# A minibinder for the NlpC/P60 domain-containing protein of Treponema denticola

The target was an NlpC/P60 domain-containing protein from Treponema denticola, possibly a single domain of the full protein.

Target sequence: MNIQDLFKSIGDGGCLYLCYYYCACGFDFSYDKIIGAYEALLDYGNIKTNGYVLNGEAVIKQLGSNKKIIKGIPKEGEYIACYVYKDYTHFVVKNAATDKIIFNSMANSVCVIKGTEDKTRARYLE

Starting binder, 64 residues: KLSEEEKERYKGQLREEIIQRGVSTPRKAIRLVREFLKERGVSDPVIAFEFAKFAFAVVDELNQ

Backbone model:
């Protein structure tokens, strides 16, 4: 299963959902879990039909994780980074110690290529 | 894996199911997609979300 194709199928807002999924469930994008959680999250407006996340805590809970979303960048481990270019934003998962991107649903993202990380929007699971 | 011809045929069938059942919300649409694809032996999440996106558009069209 190609993660770039999965992002394209979910929609323009889906990068944060996939980042939360990666952080909560790892690189195992099982059919029943990823689309079943999405179905449940469409209730009460927790996610939009283009994948845009309205409630990150709801996403983590729906994926079966007991972790909490913490604002900031940890000293080590994984975190979700926000890259910004003009009016565009894109979320990726990075290794905090190495500053390397370890998960990116859109390899050609202009936000990552031309933009800058907005560290005020970083978050991680703990 | 589905060919593009099979996808178009299945989307046509899915559209008729949405209309017949009176599916009017995104949550019900994606639930129908999951059932529809499972009945046809399709378990690829990329295809599932592609069909979900199609179904959301059909629901939007019908609610106008």
């Amino acid at each position: 299963m190609n993660i770039q194709d999965l992002f394209k199928s979910i929609g323009d807002g889906g990068c944060l959902y996939l980042c939360y999924y990666y952080c909560a469930c790892g690189f195992d994008f099982s059919y029943d879990k990823i689309i079943g959680a999405y179905e449940a999250l469409l209730d009460y407006g927790n996610i939009k039909t283009n994948g845009y996340v309205l409630n990150g805590e709801a996403v983590i809970k729906q994926l079966g994780s007991n972790k909490k979303i913490i604002k900031g960048i940890p000293k080590e481990g994984e975190y979700i980074a926000c890259y910004v270019y003009k009016d565009y934003t894109h979320f990726v998962v990075k290794n905090a110690a190495t500053d390397k991107i370890i998960f990116n649903s859109m390899a050609n993202s202009v936000c990552v290529i031309k933009g800058t990380e907005d560290k005020t929007r970083a978050r991680y699971l703990e | 894996k589905l060919s593009e011809e099979e996808k178009e045929r299945y989307k046509g069938q899915l559209r008729e199911e949405i209309i017949q059942r009176g599916v009017s919300t995104p949550r019900k649409a994606i639930r129908l997609v999951r059932e529809f694809l499972k009945e046809r032996g399709v378990s690829d999440p990329v295809i599932a979300f592609e069909f979900a996106k199609f179904a959301f558009a059909v629901v939007d069209e019908l609610n106008q």

The site was mostly helical. It combined a largely hydrophobic surface (target L6, I10, Y31, I34, I35, Y38 and L42) with an acidic patch (target E39 and D43). Binder helix 2 faced the acidic patch, while helix 3 ran from target M1 and Y31 past S9 to T49.

Nothing was measured in the lab; every structure and outcome here was computed. Each mutant was made from the running best and compared with it, and edits always refer to binder positions.

## The two contact helices

A48P/K53Q ranked far worse than the starting design. In helix 3, A48 had rested against target Y31, while K53 had lain on target S9 and hydrogen-bonded to the backbone of target K8. The mutant could not be placed reliably on the target. Proline tends to distort a helix, and glutamine is shorter than lysine and uncharged, so either edit could have been responsible.

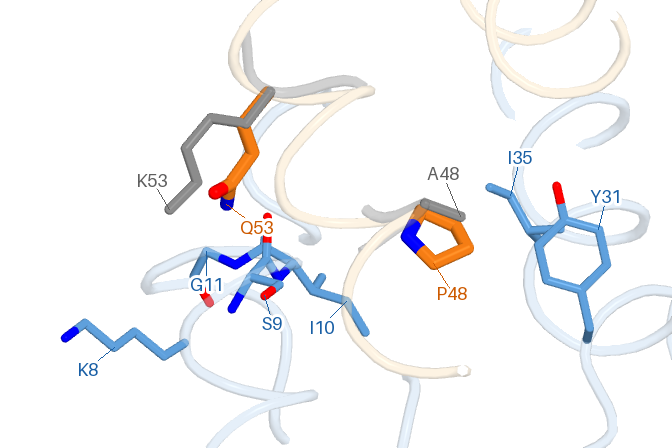
A48P/K53Q overlaid on the earlier pose near target K8, S9 and Y31, with old side chains in gray, new ones in orange and target residues in blue. Throughout, dashed lines are the polar contacts of just the one model drawn; some don't hold up in repeat predictions, and the text doesn't count them.

R27I/I30V improved predicted binding. In helix 2, I27 still lay against target E39 and D43 but lacked the arginine's salt bridges to them. The smaller V30 kept only target E39, giving up I35, Y38 and L42. Elsewhere, binder R31 gained a salt bridge to target D43, binder S43 met target Y31, and binder F56 left target L42. Smaller side chains may have let the helix settle differently, with R31 taking over the charge pairing, though neither edit was tested alone. Both were carried forward in the new running best.

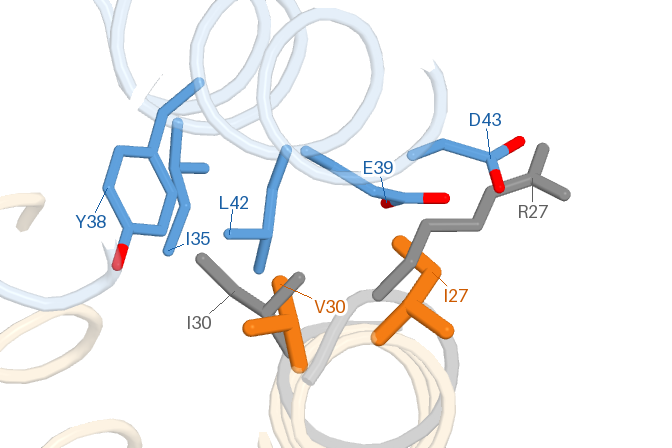
R27I/I30V beside target I35, Y38, E39, L42 and D43.

With R31F, computed binding went down sharply. This helix 2 arginine had paired with both target E39 and D43, and the phenylalanine version had no dependable docked structure. An aromatic ring cannot balance two carboxylates, a loss that probably mattered all the more with R27 already gone.

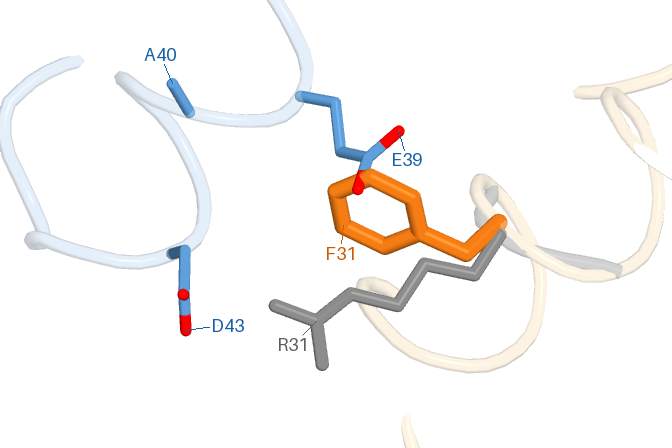
R31F superimposed on the earlier pose, next to target E39 and D43.

## Around target Y31 and the hydrophobic surface

V30H/P45Y was expected to hurt badly. V30 had touched target E39, and P45, at the start of helix 3, had fitted against target M1, Y31 and I34. No convincing complex emerged. Both edits put large rings where compact side chains had been, so crowding was a plausible cause at either position.

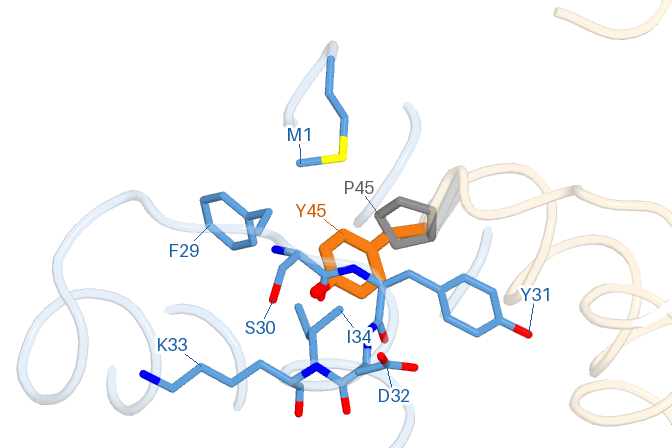
The P45Y edit, set in the earlier pose among target M1, Y31 and I34.

L37E/F49H also ranked much worse, and its placement was uncertain. L37 in helix 2 had only grazed target Y31, but F49 in helix 3 had sat among target L6, S9, I10, I34, I35 and Y38. Histidine is a smaller, more polar ring, poorly suited to such greasy surroundings. The charge added at position 37 could also have disturbed the binder's own packing.

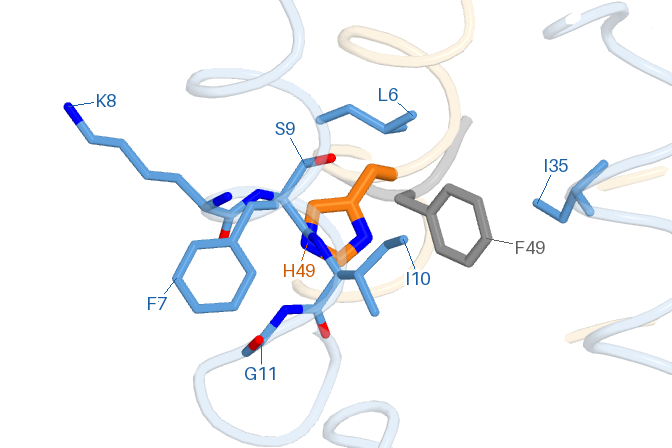
The F49H edit, overlaid on the earlier pose near target L6, S9, I10 and I35.

For I27M/S43D, predicted binding was greatly reduced. Position 27 left target E39 and D43, and the methionine merely brushed target D32. Binder position 43, in the loop between helices 2 and 3, lost its contact with target Y31, and binder R31 no longer paired with target D43. This suggested that the whole binder had shifted, without showing which edit had moved it.

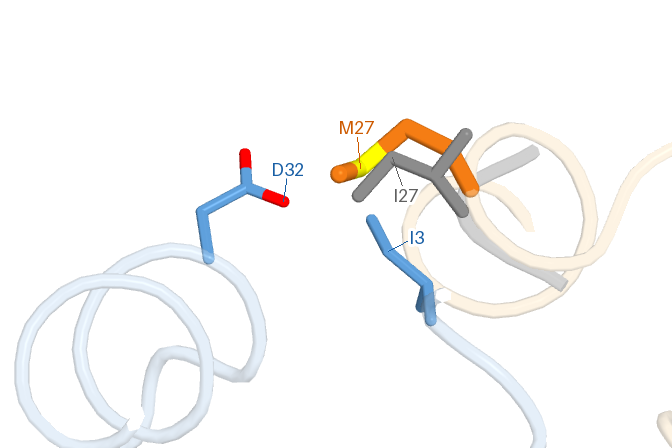
The I27M edit near target I3 and D32, with the old binder laid onto the new pose.

P45L ranked worse. Leucine kept the proline's contacts with target M1, Y31 and I34 and reached L6 and I35 as well, while neighbouring binder V46 lost target M1. Touching more hydrophobic residues did not pay off. Proline suits the first turn of a helix, and its compact, rigid ring may have positioned helix 3 better.

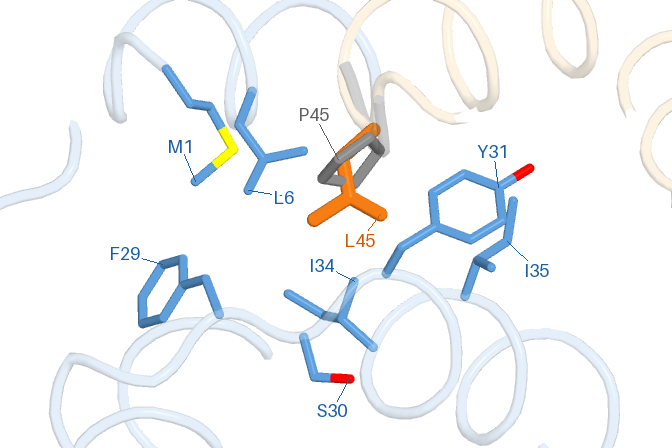
P45L among target M1, L6, Y31, I34 and I35.

S43D, this time alone, lowered computed binding by a wide margin. The aspartate lay against target Y31 just as the serine had, so the contacts did not explain the drop. A negative charge may have been unwelcome near a target surface that already carried D32. Whatever the cause, this edit did not need I27M to be costly.

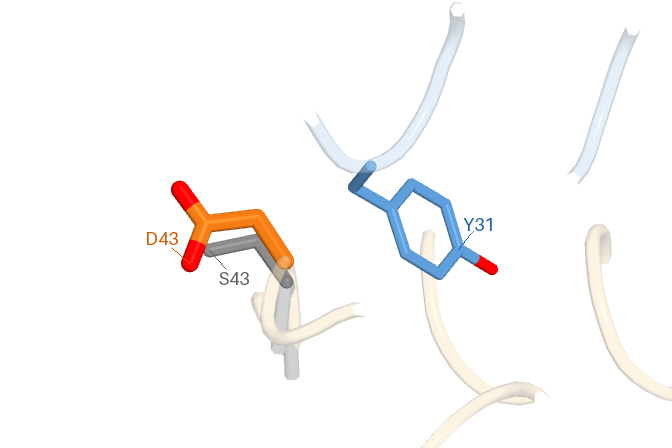
S43D next to target Y31.

## Along helix 3 and the acidic patch

K53L was expected to hurt a great deal. The lysine had reached across target S9 to the backbone of target K8, whereas the mutant found no reliable position. Leucine retains some of lysine's hydrocarbon bulk, but its side chain cannot donate a hydrogen bond, which pointed to the charged tip as the important part.

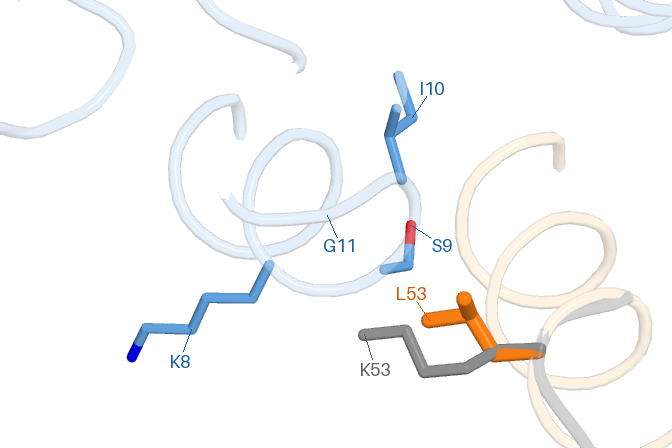
K53L superimposed on the earlier pose, beside target K8 and S9.

F56L reduced predicted binding severely. Farther along helix 3, F56 had rested on target Y38 and T49; with leucine, the model could not settle on a complex. Hydrophobicity alone appeared insufficient here, perhaps because the broad, flat ring spanned a space that leucine could not.

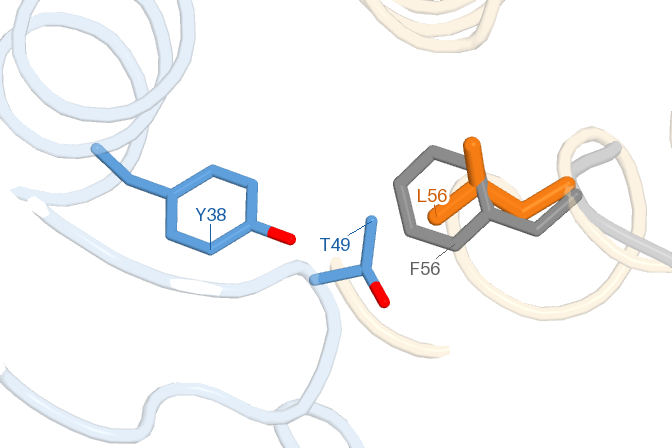
F56L set in the earlier pose, with target Y38 and T49.

R31N/K53E ranked far below the running best and gave no trustworthy structure. Asparagine could not replace the salt bridges from R31 to target E39 and D43, and glutamate could not donate the hydrogen bond from K53 to the target K8 backbone. The pair also made the binder more negative against an acidic site. Their separate effects were unresolved.

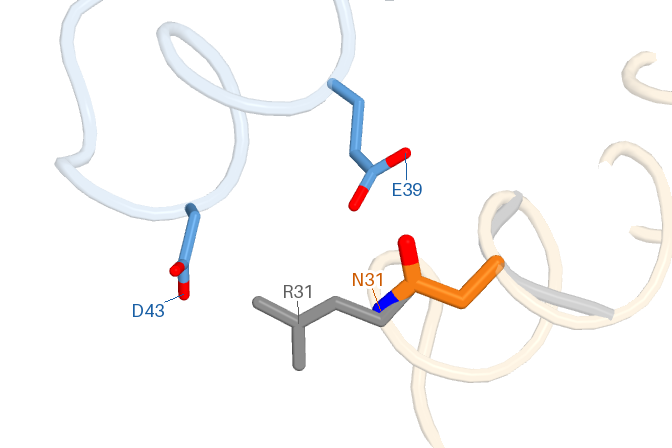
The R31N edit, overlaid on the earlier pose near target E39 and D43.

Computed binding fell steeply with R34P/F49E. R34 in helix 2 had lain on target I35 and formed a salt bridge with target E39. Proline removed that charge and risked kinking the helix, while glutamate brought a charge to the hydrophobic spot that F49 had filled. Either could account for the lack of a well-defined complex.

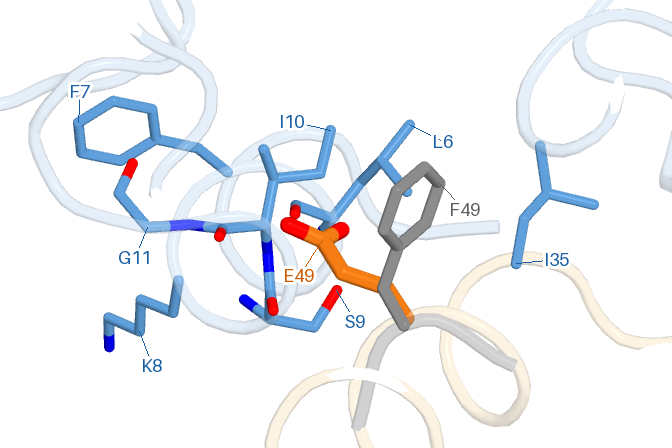
The F49E edit, placed in the earlier pose among target L6, S9, I10 and I35.

F49R/F56L likewise ranked much worse, with no dependable placement. It removed both aromatic rings from the contact face of helix 3. Arginine seemed a poor match for target L6, I10, I34 and I35, but F56L had already been very costly alone, so this mutant said little about position 49 itself.

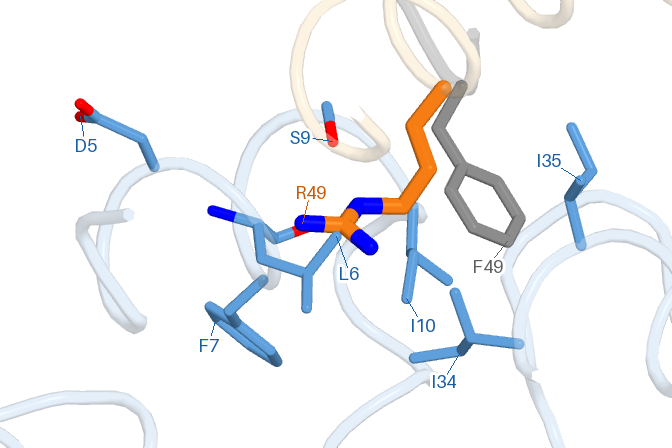
The F49R edit, superimposed on the earlier pose near target L6, I10, I34 and I35.

## The centre and rim of the interface

A52S was expected to help. A52 in helix 3 had made no consistent contact with the target, and the serine only just reached target I35. So faint a contact did not explain the gain, although the small hydroxyl may have filled a little space or adjusted local packing. A52S joined R27I and I30V in the running best.

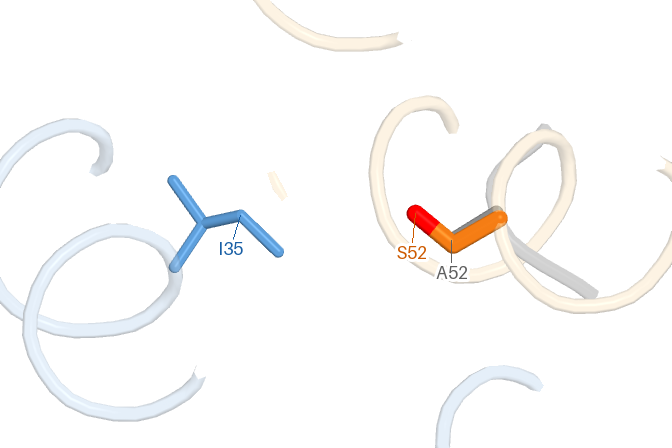
A52S beside target I35.

With S43T/V46S, predicted binding dropped greatly and the binder's position became uncertain. Binder S43 had touched target Y31, and V46, early in helix 3, had covered target M1, D5 and L6. Serine offered less hydrophobic surface than valine, while threonine added a branch to the loop. The two possible costs could not be separated.

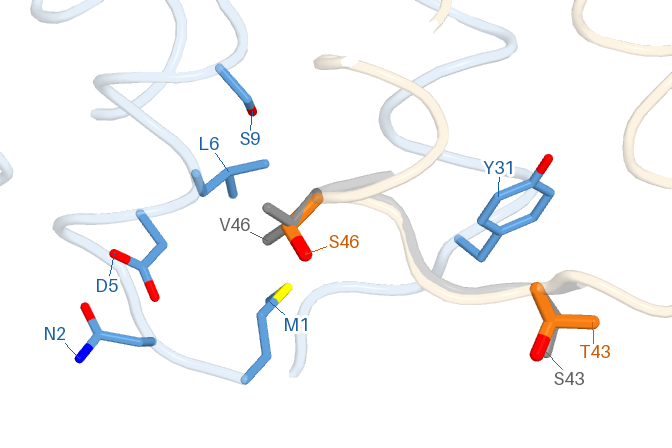
S43T/V46S overlaid on the earlier pose, near target M1, D5, L6 and Y31.

K53V/F56I ranked far worse. It removed both the hydrogen bond donor facing target K8 and the ring on target Y38 and T49, and no convincing complex was found. Both replacements also branch close to the backbone, which helices generally tolerate less well.

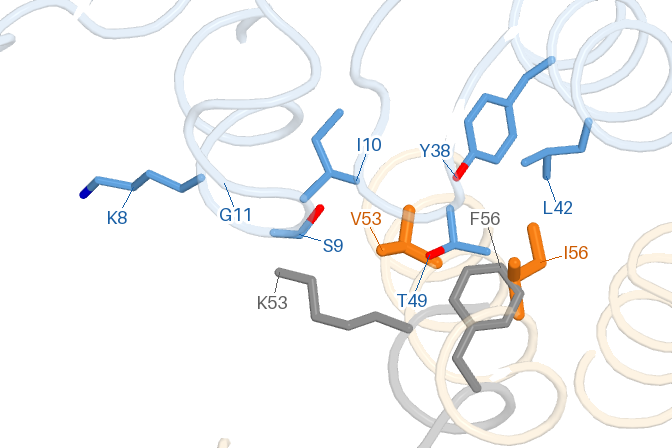
K53V/F56I with target K8, S9, Y38 and T49.

K53V on its own brought computed binding down heavily too, again without a reliable docked structure. Like leucine, valine could not hydrogen-bond to the target K8 backbone through its side chain. Glutamine and glutamate had appeared only in double mutants, but all four replacements were consistent with a need for lysine's reach and positive tip.

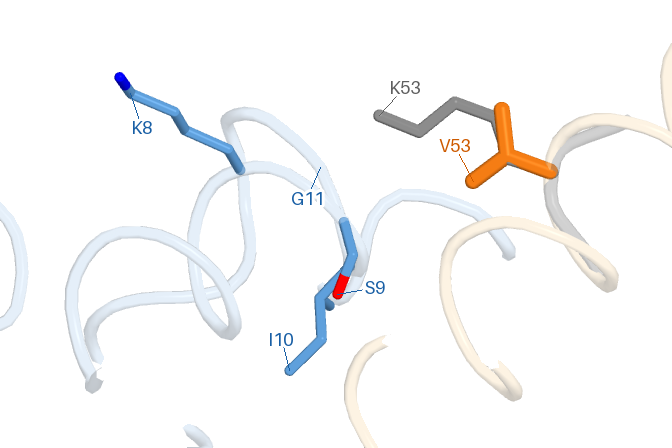
K53V set in the earlier pose, beside target K8 and S9.

E50I was expected to hurt substantially. E50 in helix 3 had made only glancing contact with target S9, yet the mutant could not be docked with any certainty. The contacts offered no explanation. Replacing a charged, helix-friendly residue with a branched hydrophobic one may have altered the binder itself or encouraged competing placements.

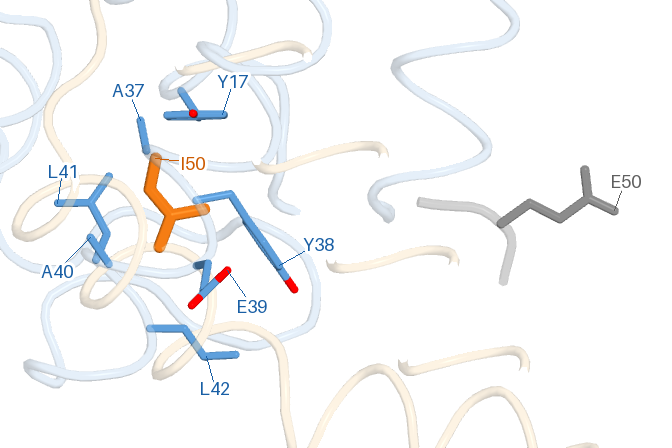
E50I laid onto the earlier pose, with target Y17, Y38, E39 and L42.

R34L greatly reduced predicted binding and left the complex poorly defined. Leucine could in principle have kept the arginine's contact with target I35, but not its salt bridge to target E39. Since leucine is comfortable in a helix, the lost charge was a likelier cause than backbone distortion.

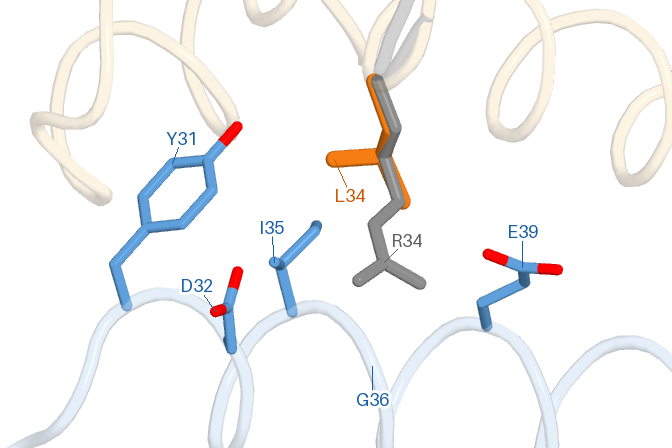
R34L superimposed on the earlier pose, near target I35 and E39.

## What this target wants from a binder

The best design overall carried R27I/I30V/A52S. It ranked far better than the starting design, and its interface was predicted with confidence.

Final binder: KLSEEEKERYKGQLREEIIQRGVSTPIKAVRLVREFLKERGVSDPVIAFEFSKFAFAVVDELNQ

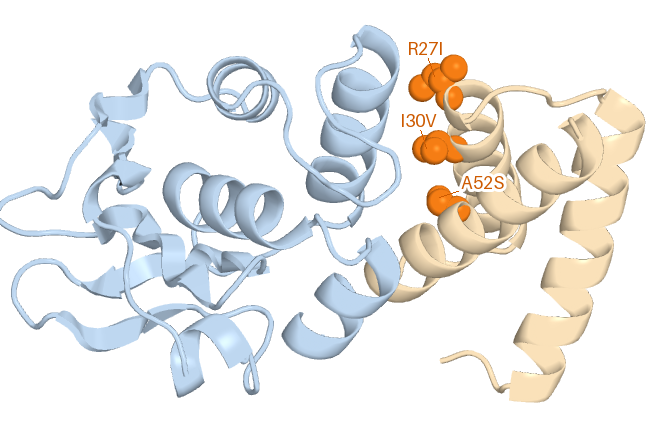
The whole final complex, with the target in pale blue, the binder in pale orange and the side chains that differ from the start as orange spheres.

On helix 2, the predictions favored arginines at binder position 31, pairing with target E39 and D43, and at 34, pairing with target E39. Not every salt bridge was needed: isoleucine at 27 and valine at 30 ranked better together than the original pair.

On helix 3, they favored lysine at 53 for the target K8 backbone and phenylalanine at 56 for target Y38 and T49. F49 filled the hydrophobic centre and V46 covered target M1, D5 and L6. Every mutant replacing either ranked far worse, though always alongside a second edit. Proline was preferred to leucine at 45, serine to alanine at 52, and glutamate to isoleucine at 50.

The changes to avoid, on these predictions, were hydrophobic replacements for binder R31, R34, E50 or K53, an aspartate at binder position 43, and an aliphatic side chain at 56. Prolines within the helices and polar or charged residues at 49 also looked risky, on the weaker evidence of double mutants.